A protein surface crowded with charges sets a binder a hard chemical problem: each polar group that gives up its water needs a suitable partner, while the nonpolar patches between them need side chains of matching shape. The target here, an N-acetyltransferase from Clostridia, offers such a surface on its helices and a neighbouring loop, and the binder is an antibody Fv. All structures and all verdicts on binding below come from computation, not from experiment.

The target sequence is: MSAKQIKGRPAGIVYFYLPWRGQKSVELGYWLGKQYWGQGIATRAAKQLCDYAFCTLNINRICASALEANTGSWRVMEKLGMRREGRFVKAIYQDGAFFDDLYYAVLREEYRLT

The starting antibody is: VH: QVQLKQSDAELVKPGASVKISCKASGYDFTVGEMHWVKQKPEQGLDWIGYINPRYGTTKYNEKFKDKVTLTADKSSSTASMHLNSLTSEDSAVYFCKRIYNLRFYWGQGTTLTVSS VL: DILMTQSHKFMSTSVGDRVSITCKASQDVINFLAWYQQKPGRSPKVLIYSATYRATGVPDRFTGSGSGTDFTLTISNVQSEDLTDYFCQQGYDEPFTFGVGTKLELK

The two are predicted to dock like this:
């Protein structure tokens, strides 16, 4: 069973990581070129993918993570109705420093659709 | 089958407080949000806020934050809306609603009449 | 707050006609838009979610379209039971505001 992996044009990519295990769980990922930040582009694409995952692919859970410092990224998750389920202290090593990672998720049962 | 059953209509005096309840059955009450909506005749609908029963977390429309308190009792699967300092402007039909498992559910509505 | 404007409070139609009800958001709400039908004395019923998807059990004659700020609910082949109230709601930013509604009446 496969799901759509790549989305986003022309400004970047929004996608699911779909570990093939029969778990009915996916991880939402996205990035945008800096010139497109703050324009709702990631939210628009992510909403479409989440609707598709829940309504068409019968996925049970969508999760996502972002650095705490990347407020734009985790605000997308909150717009989608995802709840913060974890903070992983200094879990990400990047550019010579350690950063907190925020973990968000939403269940099919609780997804707003609207 | 999911059902949301609301408490009976209320007739109350100005200045009083009232509690409107919404009893859920047929699903895991703790999963997701219970939303509340106010409807005045011929004036449309206002979103009041929601509560997440699992965590007790709430969000309120700023318009209602000093009027309304939302609670949830997991043991009875009942969400409640407490309205204080009632005035005639609070006379309305109040609905609980939720989305569960990609389906939409509304309570039957509770009519509140505030009359001197 | 995002203002949801339905420009026509009343619309007249006949059974069998095609009618379009509009809803305009004061800012971009993407596709976070639902359409509701409400009959007198009843709870609202969701017709359309995410701007274009029909809720389970909603007849094919109800079609949602639009994105961003401009949204349309189209009813083809209007039936007598369709002569009631319709309103939109955005789910993009709290508070999740509603349009004031459009009443569909017999011409």
């Amino acid at each position: 069973m496969s799901a759509k992996q790549i989305k986003g044009r022309p400004a970047g990519i929004v996608y699911f990581y779909l570990p093939w295990r029969g778990q009915k769980s996916v991880e939402l990922g996205y990035w945008l070129g800096k010139q497109y930040w703050g324009q709702g582009i990631a939210t628009r694409a992510a909403k479409q993918l989440c609707d598709y995952a829940f309504c068409t692919l019968n996925i049970n859970r969508i999760c996502a993570s972002a650095l705490e410092a990347n407020t734009g990224s985790w605000r997308v998750m909150e717009k989608l109705g995802m709840r913060r389920e974890g903070r992983f202290v200094k879990a990400i090593y990047q550019d010579g420093a350690f950063f907190d990672d925020l973990y968000y998720a939403v269940l099919r049962e609780e997804y707003r659709l609207t | 089958q999911v059902q949301l059953k609301q408490s009976d209509a209320e007739l109350v005096k100005p200045g009083a407080s009232v509690k409107i309840s919404c009893k859920a059955s047929g699903y895991d009450f703790t999963v997701g949000e219970m939303h509340w909506v106010k409807q005045k005749p011929e004036q449309g609908l206002d979103w009041i806020g929601y509560i997440n029963p699992r965590y007790g977390t709430t969000k309120y429309n700023e318009k209602f934050k000093d009027k309304v308190t939302l609670t949830a009792d997991k043991s009875s699967s009942t969400a409640s809306m407490h309205l204080n300092s009632l005035t005639s402007e609070d006379s309305a039909v109040y609905f609980c609603k939720r989305i569960y498992n990609l389906r939409f559910y509304w309570g039957q509505g509770t009519t509140l009449t505030v009359s001197s | 707050d995002i203002l949801m404007t339905q420009s026509h409070k009343f619309m007249s139609t006949s059974v069998g006609d095609r009618v379009s009800i509009t809803c305009k958001a004061s800012q971009d709400v993407i596709n976070f838009l639902a359409w509701y039908q409400q009959k007198p004395g009843r709870s609202p019923k969701v017709l359309i979610y995410s701007a274009t998807y029909r809720a389970t059990g909603v007849p094919d004659r109800f079609t949602g379209s639009g994105s961003g700020t401009d949204f349309t609910l189209t009813i083809s082949n209007v039936q007598s039971e369709d002569l009631t109230d319709y309103f939109c709601q955005q789910g993009y930013d709290e508070p999740f505001t509603f349009g004031v509604g459009t009443k569909l009446e017999l011409k």

Antibody residues are marked HC (heavy chain) or LC (light chain) and numbered sequentially along each chain; unmarked residues belong to the target. At the outset, HC CDR-H3 lies against the stretch from Arg108 to Leu113, while LC CDR-L1 and CDR-L2 face the helix bearing Arg44, Lys47 and Asp51. Each design is made from the running best and compared with it.

The first design changes LC isoleucine 30 to tyrosine, in CDR-L1, and is predicted to diminish binding sharply. LC Ile30 rests against Arg44, but with tyrosine the antibody cannot be placed reliably on the target. The long aromatic side chain may not fit beside the helix, though there are no dependable contacts to confirm this. Isoleucine stays.

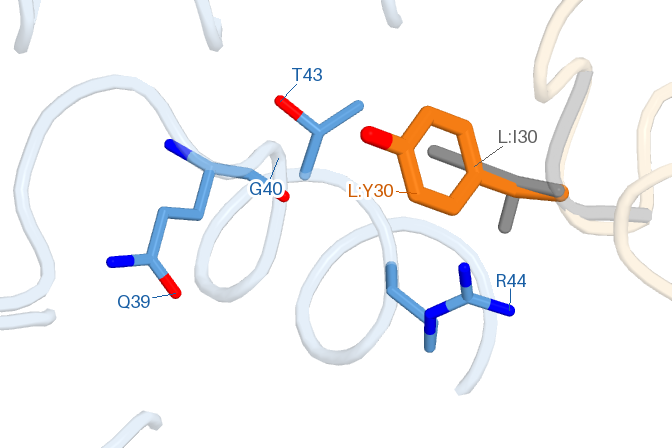
LC isoleucine 30 to tyrosine, overlaid on the earlier design's pose near Gln39, Gly40, Thr43 and Arg44, with the old side chain gray, the new one orange and target residues blue. Each close-up shows one of several predicted models, with close polar atoms joined by dashes; the text goes by what most predictions agree on, which may be fewer bonds.

With LC phenylalanine 32 to tryptophan, in the same loop, the modelled interaction gets stronger. Phenylalanine touches Thr43, Lys47 and Thr114; tryptophan keeps these and reaches Lys79 and Leu80 as well. Its broader ring probably covers the leucine and the hydrocarbon stems of the lysines more fully. Nearby, LC Asn31 now hydrogen-bonds to Lys47 and Asp51. This design becomes the running best.

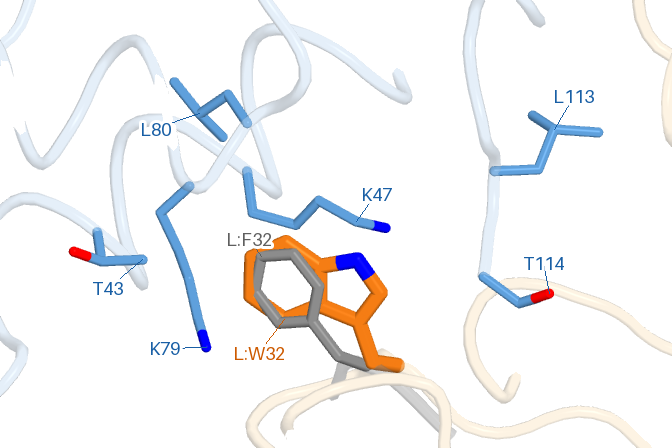
LC phenylalanine 32 to tryptophan, with Thr43, Lys47, Lys79, Leu80, Leu113 and Thr114.

Combining HC proline 53 to leucine, HC asparagine 101 to aspartate and LC isoleucine 30 to alanine is disfavored by the calculation. HC position 53, in CDR-H2, has no consistent target contact either way. In CDR-H3, HC Asp101 turns a hydrogen bond with Arg108 into a salt bridge, but the small LC Ala30 loses Thr43, and HC Tyr100 lets go of Glu109. The cost cannot be assigned to any one edit, and none is kept.

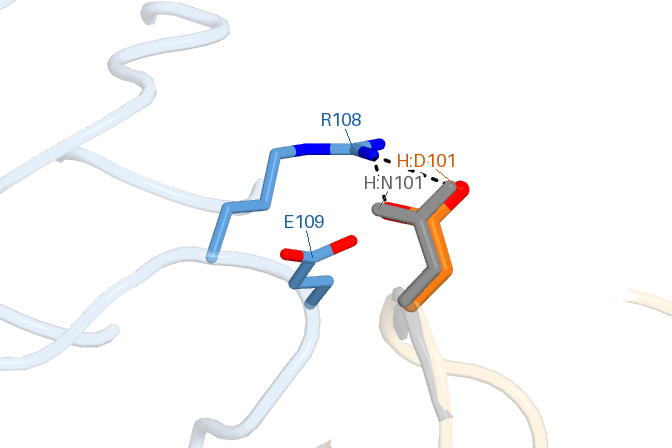
HC asparagine 101 to aspartate, with Arg108 and Glu109.

A lone edit, HC asparagine 101 to threonine, is expected to reduce affinity. Asparagine hydrogen-bonds to Arg108 and pairs its backbone with that of Glu109, whereas threonine only grazes both. The salt bridge from HC Glu33 to Arg112 also disappears. A side chain that branches so close to the backbone seems ill suited to this arrangement, and asparagine remains.

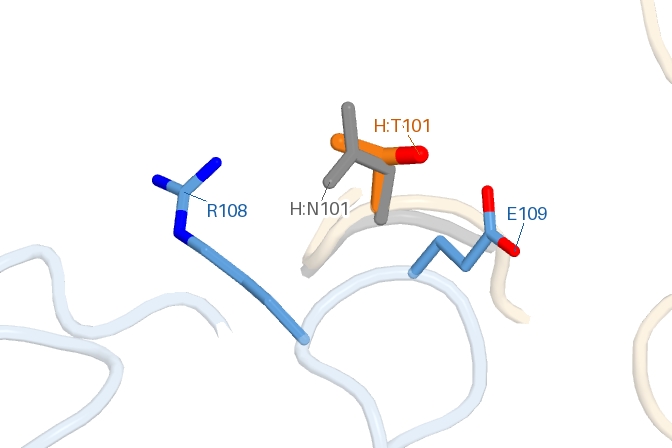
HC asparagine 101 to threonine, with Arg108 and Glu109.

The design carrying HC asparagine 101 to aspartate, LC tryptophan 32 to phenylalanine and LC tyrosine 92 to phenylalanine scores below the running best. The Arg108 salt bridge forms again, but LC Phe32 gives up Leu80, and LC Phe92, in CDR-L3, loses a backbone hydrogen bond with Lys79. Given the earlier comparison at LC position 32, the smaller ring plausibly contributes to the decline. All three edits are dropped.

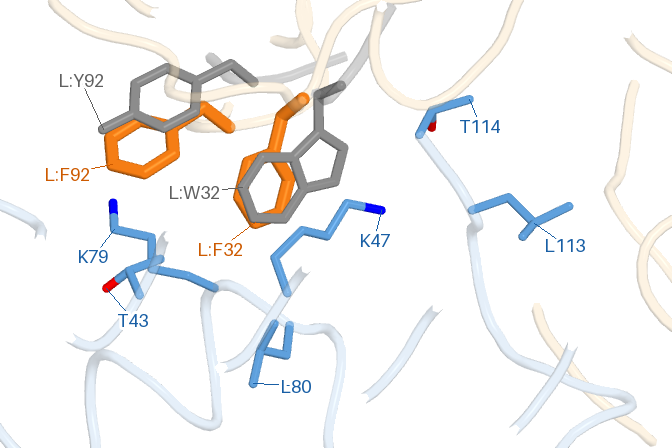
LC tryptophan 32 to phenylalanine and LC tyrosine 92 to phenylalanine, with Thr43, Lys47, Lys79, Leu80, Leu113 and Thr114.

Changing LC phenylalanine 96 to arginine, in CDR-L3, is predicted to boost binding. The phenylalanine has no lasting contact with the target, while arginine hydrogen-bonds to the backbone of Thr114, as LC Gln89 now does too. Thr114 ends the modelled chain, so a terminal carboxylate may help attract the positive charge. The gain apparently outweighs the nearness of the similarly charged Arg112 and the loss of a few contacts elsewhere. LC Arg96 joins the running best.

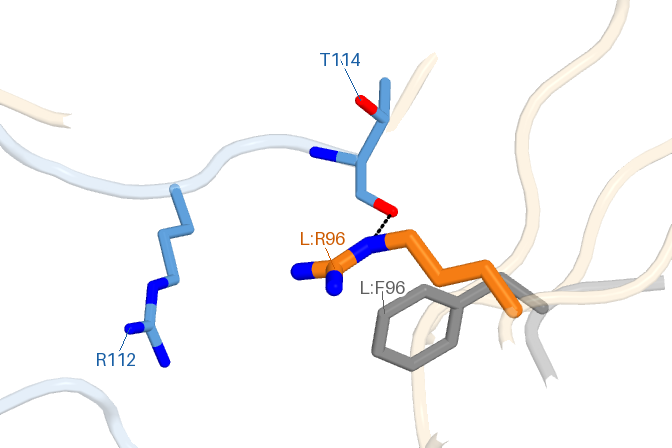
LC phenylalanine 96 to arginine, with Arg112 and Thr114.

When HC glutamate 33 to methionine, HC leucine 102 to asparagine and LC arginine 96 to tyrosine are made together, the modelled interaction gets much weaker. No trustworthy binding geometry emerges. The edits remove the CDR-H1 charge that pairs with Arg112, the CDR-H3 leucine nestled among Phe54, Cys55, Arg108, Tyr111 and Leu113, and the arginine that holds Thr114. Any of these could matter, and all the original residues are retained.

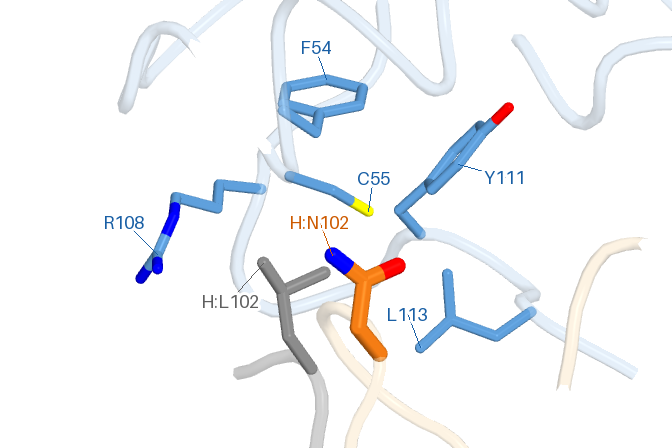
HC leucine 102 to asparagine, overlaid on the earlier design's pose, with Phe54, Cys55, Arg108, Tyr111 and Leu113.

The calculation disfavors LC asparagine 31 to histidine, in CDR-L1. An amide can both accept and donate hydrogen bonds, which lets asparagine serve Lys47 and Asp51 at once. Histidine instead leans against Arg44 and Gln48, and this contact seems a poor substitute for the lost bonds. Asparagine is kept.

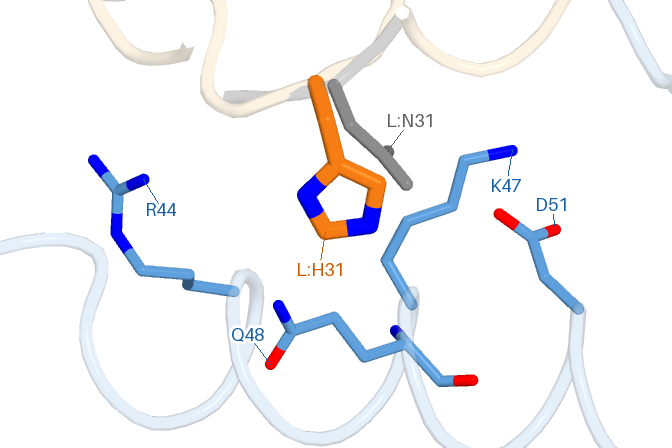
LC asparagine 31 to histidine, with Arg44, Lys47, Gln48 and Asp51.

Together, HC asparagine 101 to aspartate, HC leucine 102 to tyrosine and LC tyrosine 92 to valine are expected to reduce affinity greatly. HC Asp101 makes its usual salt bridge. HC Tyr102 keeps most of leucine's neighbours but loses Tyr111, and LC Val92 hardly reaches Lys79. Crowding at HC position 102 or lost cover over Lys79 could be responsible, but this design cannot distinguish them and is set aside.

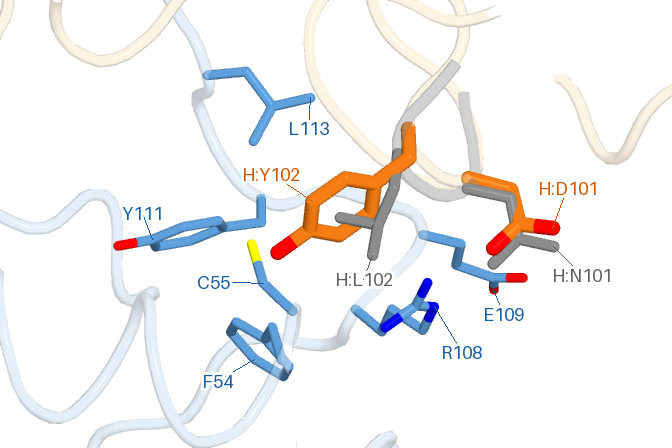
HC leucine 102 to tyrosine and HC asparagine 101 to aspartate, with Phe54, Cys55, Arg108, Glu109, Tyr111 and Leu113.

The combination of HC isoleucine 99 to histidine, HC asparagine 101 to aspartate and LC tyrosine 49 to phenylalanine is expected to enhance affinity. In CDR-H3, HC Ile99 offers only nonpolar contact with Arg112, Leu113 and Thr114. Histidine still lies against Arg112 and Leu113 and adds hydrogen bonds to the backbone of Tyr111 and Leu113, a good match for a loop with exposed peptide groups. HC Asp101 pairs with Arg108, and HC Lys97 gains a hydrogen bond to Thr114. The framework residue LC Phe49 touches Cys55 and Leu113 just as tyrosine does.

No edit here is tested alone, so the credit belongs to the set; the aspartate, having also appeared in lower-scoring designs, clearly guarantees nothing. All three edits pass into the running best.

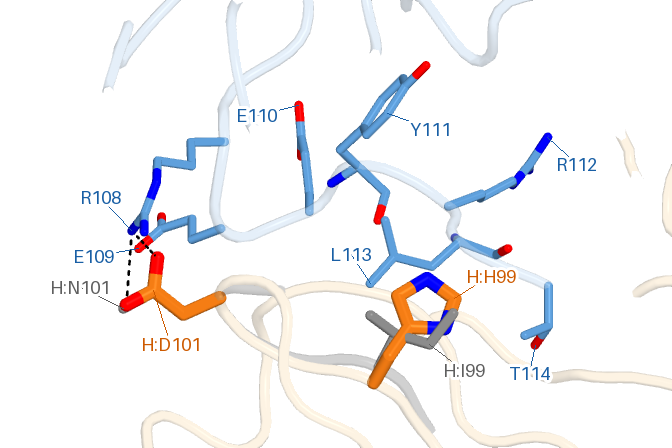
HC isoleucine 99 to histidine and HC asparagine 101 to aspartate, with the target stretch from Arg108 to Thr114.

HC tyrosine 55 to glutamate, in CDR-H2, leaves predicted binding essentially unchanged. Tyrosine lies against Arg83, and glutamate, despite its complementary charge, merely brushes that residue and forms no salt bridge. This contact probably contributes little, and tyrosine stays.

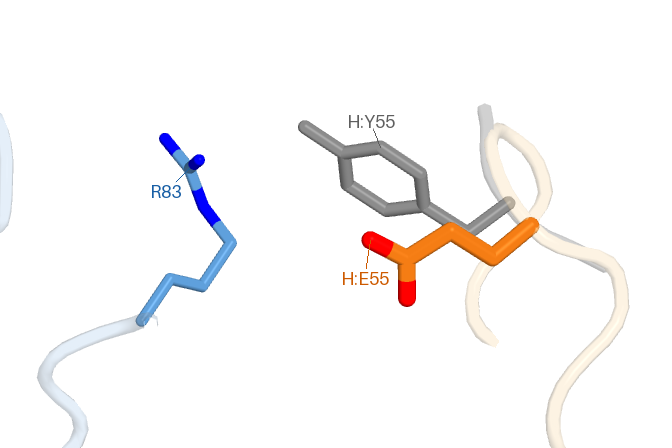
HC tyrosine 55 to glutamate, with Arg83.

With LC isoleucine 30 to threonine, LC tyrosine 53 to glycine and LC arginine 96 to valine, the modelled interaction gets weaker. Each replacement is smaller and gives something up. LC Thr30 loses Thr43, LC Gly53 removes a CDR-L2 ring from Asp51 and Cys55, and LC Val96 no longer reaches Thr114. The individual costs are unknown, and the running best stands.

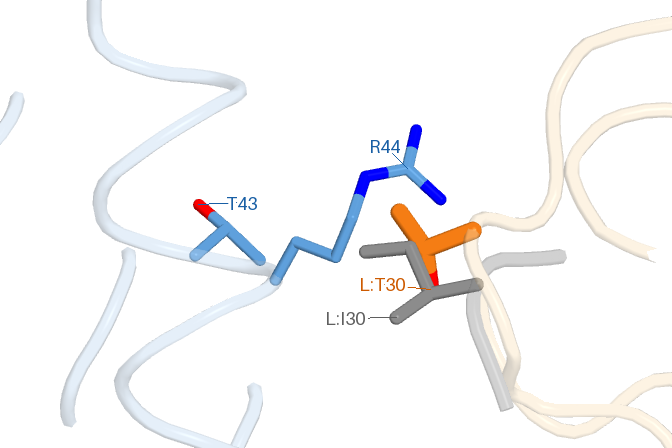
LC isoleucine 30 to threonine, with Thr43 and Arg44.

A design with HC tyrosine 55 to arginine, HC leucine 102 to threonine and LC serine 50 to aspartate is predicted to diminish binding. HC Arg55 brings positive charge close to Arg83, and HC Thr102 withdraws from Phe54 and Cys55. In CDR-L2, LC Ser50 hydrogen-bonds to both Lys47 and Asp51; aspartate gains a salt bridge to the lysine but sits beside the negative Asp51. Repulsion and lost packing may both play a part, and the edits are discarded.

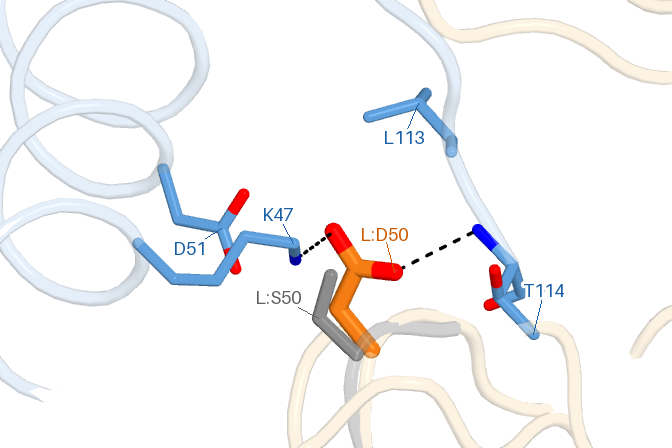
LC serine 50 to aspartate, with Lys47, Asp51, Leu113 and Thr114.

On its own, HC leucine 102 to valine scores about level with the running best. Valine loses Phe54 but keeps Cys55, Arg108 and Leu113. HC Asp101 slips from Glu109, while LC Tyr53 gains a hydrogen bond to the backbone of Tyr52. The patch seems to tolerate a smaller aliphatic side chain, but with no gain predicted, leucine remains.

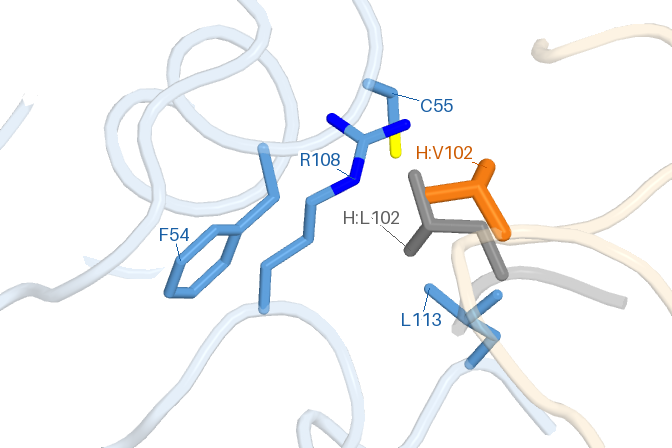
HC leucine 102 to valine, with Phe54, Cys55, Arg108 and Leu113.

The calculation is nearly indifferent to HC glycine 32 to leucine, in CDR-H1. Glycine scarcely meets Glu110, whereas leucine settles against Glu110 and Arg112. However, HC His99 exchanges its bond to the Tyr111 backbone for one to Thr114, and HC Tyr55 leaves Arg83. The added contact may be offset by these shifts, and the edit is not kept.

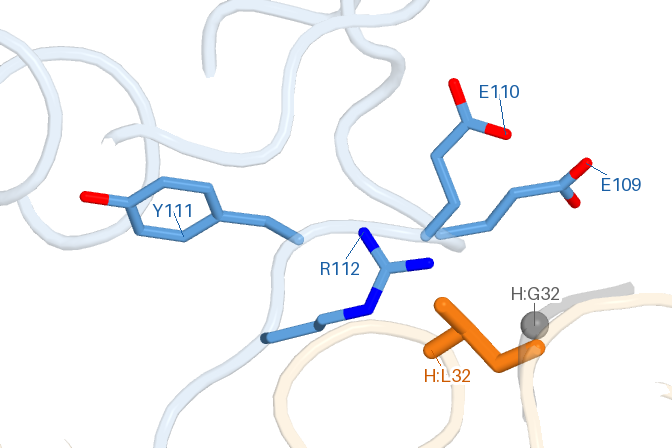
HC glycine 32 to leucine, with Glu109, Glu110, Tyr111 and Arg112.

Introducing HC tyrosine 50 to glutamate, HC lysine 97 to threonine and LC tyrosine 92 to tryptophan is strongly disfavored by the calculation. LC Trp92 keeps its hold on Lys79 and adds Thr43. But HC Glu50, in CDR-H2, loses tyrosine's hydrogen bond to Arg112, HC Thr97 loses lysine's bond to Thr114, and the HC Glu33 salt bridge to Arg112 breaks. Disruption of this polar network is a likely, though unisolated, cause. None of the edits is carried forward.

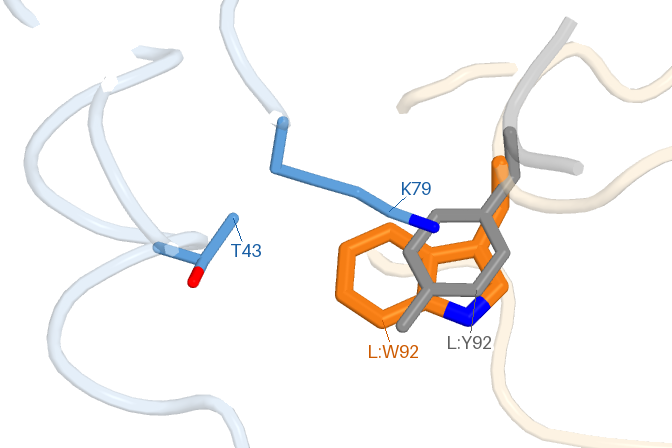
LC tyrosine 92 to tryptophan, with Thr43 and Lys79.

The edit LC serine 50 to glutamate scores far below the running best. Like aspartate before it, glutamate trades serine's hydrogen bonds for a salt bridge with Lys47 and presses against Asp51; it also touches Leu113. With this edit isolated, the likeliest reading is that crowding a carboxylate against Asp51 costs more than the salt bridge returns. A small neutral hydroxyl can satisfy both charged neighbours, and serine stays.

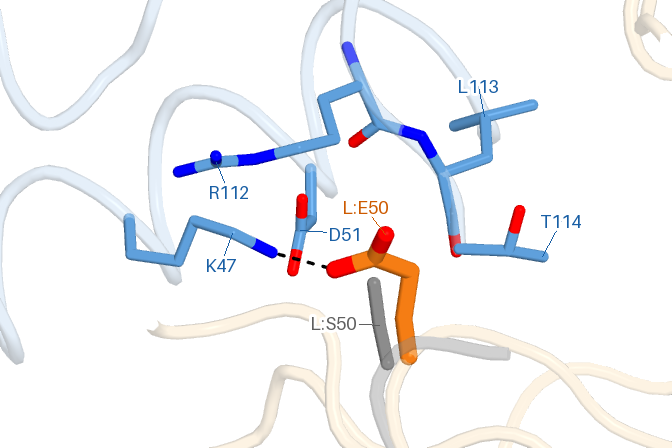
LC serine 50 to glutamate, with Lys47, Asp51, Arg112, Leu113 and Thr114.

The best design overall therefore carries HC His99, HC Asp101, LC Trp32, LC Phe49 and LC Arg96. It scores far above the starting antibody, and its interface is predicted with confidence.

Its sequence is: VH: QVQLKQSDAELVKPGASVKISCKASGYDFTVGEMHWVKQKPEQGLDWIGYINPRYGTTKYNEKFKDKVTLTADKSSSTASMHLNSLTSEDSAVYFCKRHYDLRFYWGQGTTLTVSS VL: DILMTQSHKFMSTSVGDRVSITCKASQDVINWLAWYQQKPGRSPKVLIFSATYRATGVPDRFTGSGSGTDFTLTISNVQSEDLTDYFCQQGYDEPRTFGVGTKLELK

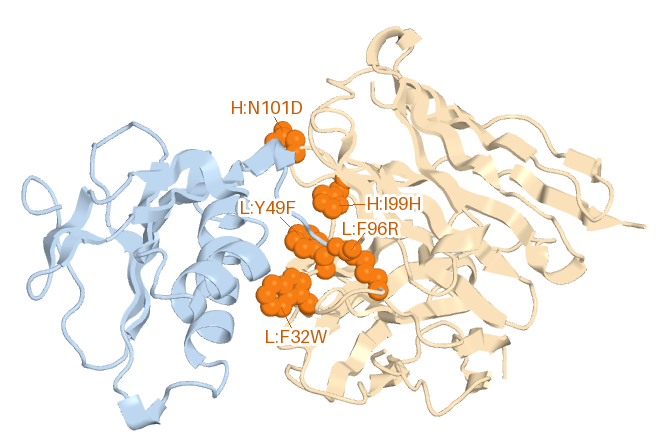
The whole final complex, with the target pale blue, the antibody pale orange and the side chains that differ from the start as orange spheres.

For this target, the predictions favor a binder that surrounds the stretch from Arg108 to Thr114 with polar partners and covers the adjoining helices closely. The best single-edit support is for a broad aromatic ring at LC position 32, spanning Thr43, Lys47, Lys79 and Leu80, and for arginine at LC position 96, reaching Thr114, although that contact may depend on the target chain ending there. Small neutral hydrogen-bonding residues, LC Asn31 and LC Ser50, suit the Lys47 and Asp51 pair. HC position 101 appears to need asparagine or aspartate facing Arg108, and HC position 102 accepts leucine or valine against Cys55 and Leu113. Support for HC His99 along the target backbone, HC Glu33 and HC Tyr50 at Arg112, HC Lys97 at Thr114 and LC Tyr92 at Lys79 comes only from combined edits.

The calculations argue against tyrosine at LC position 30, histidine at LC position 31, threonine at HC position 101 and an acidic residue at LC position 50. Before adding a salt bridge on this surface, check what other charge the new side chain will sit beside.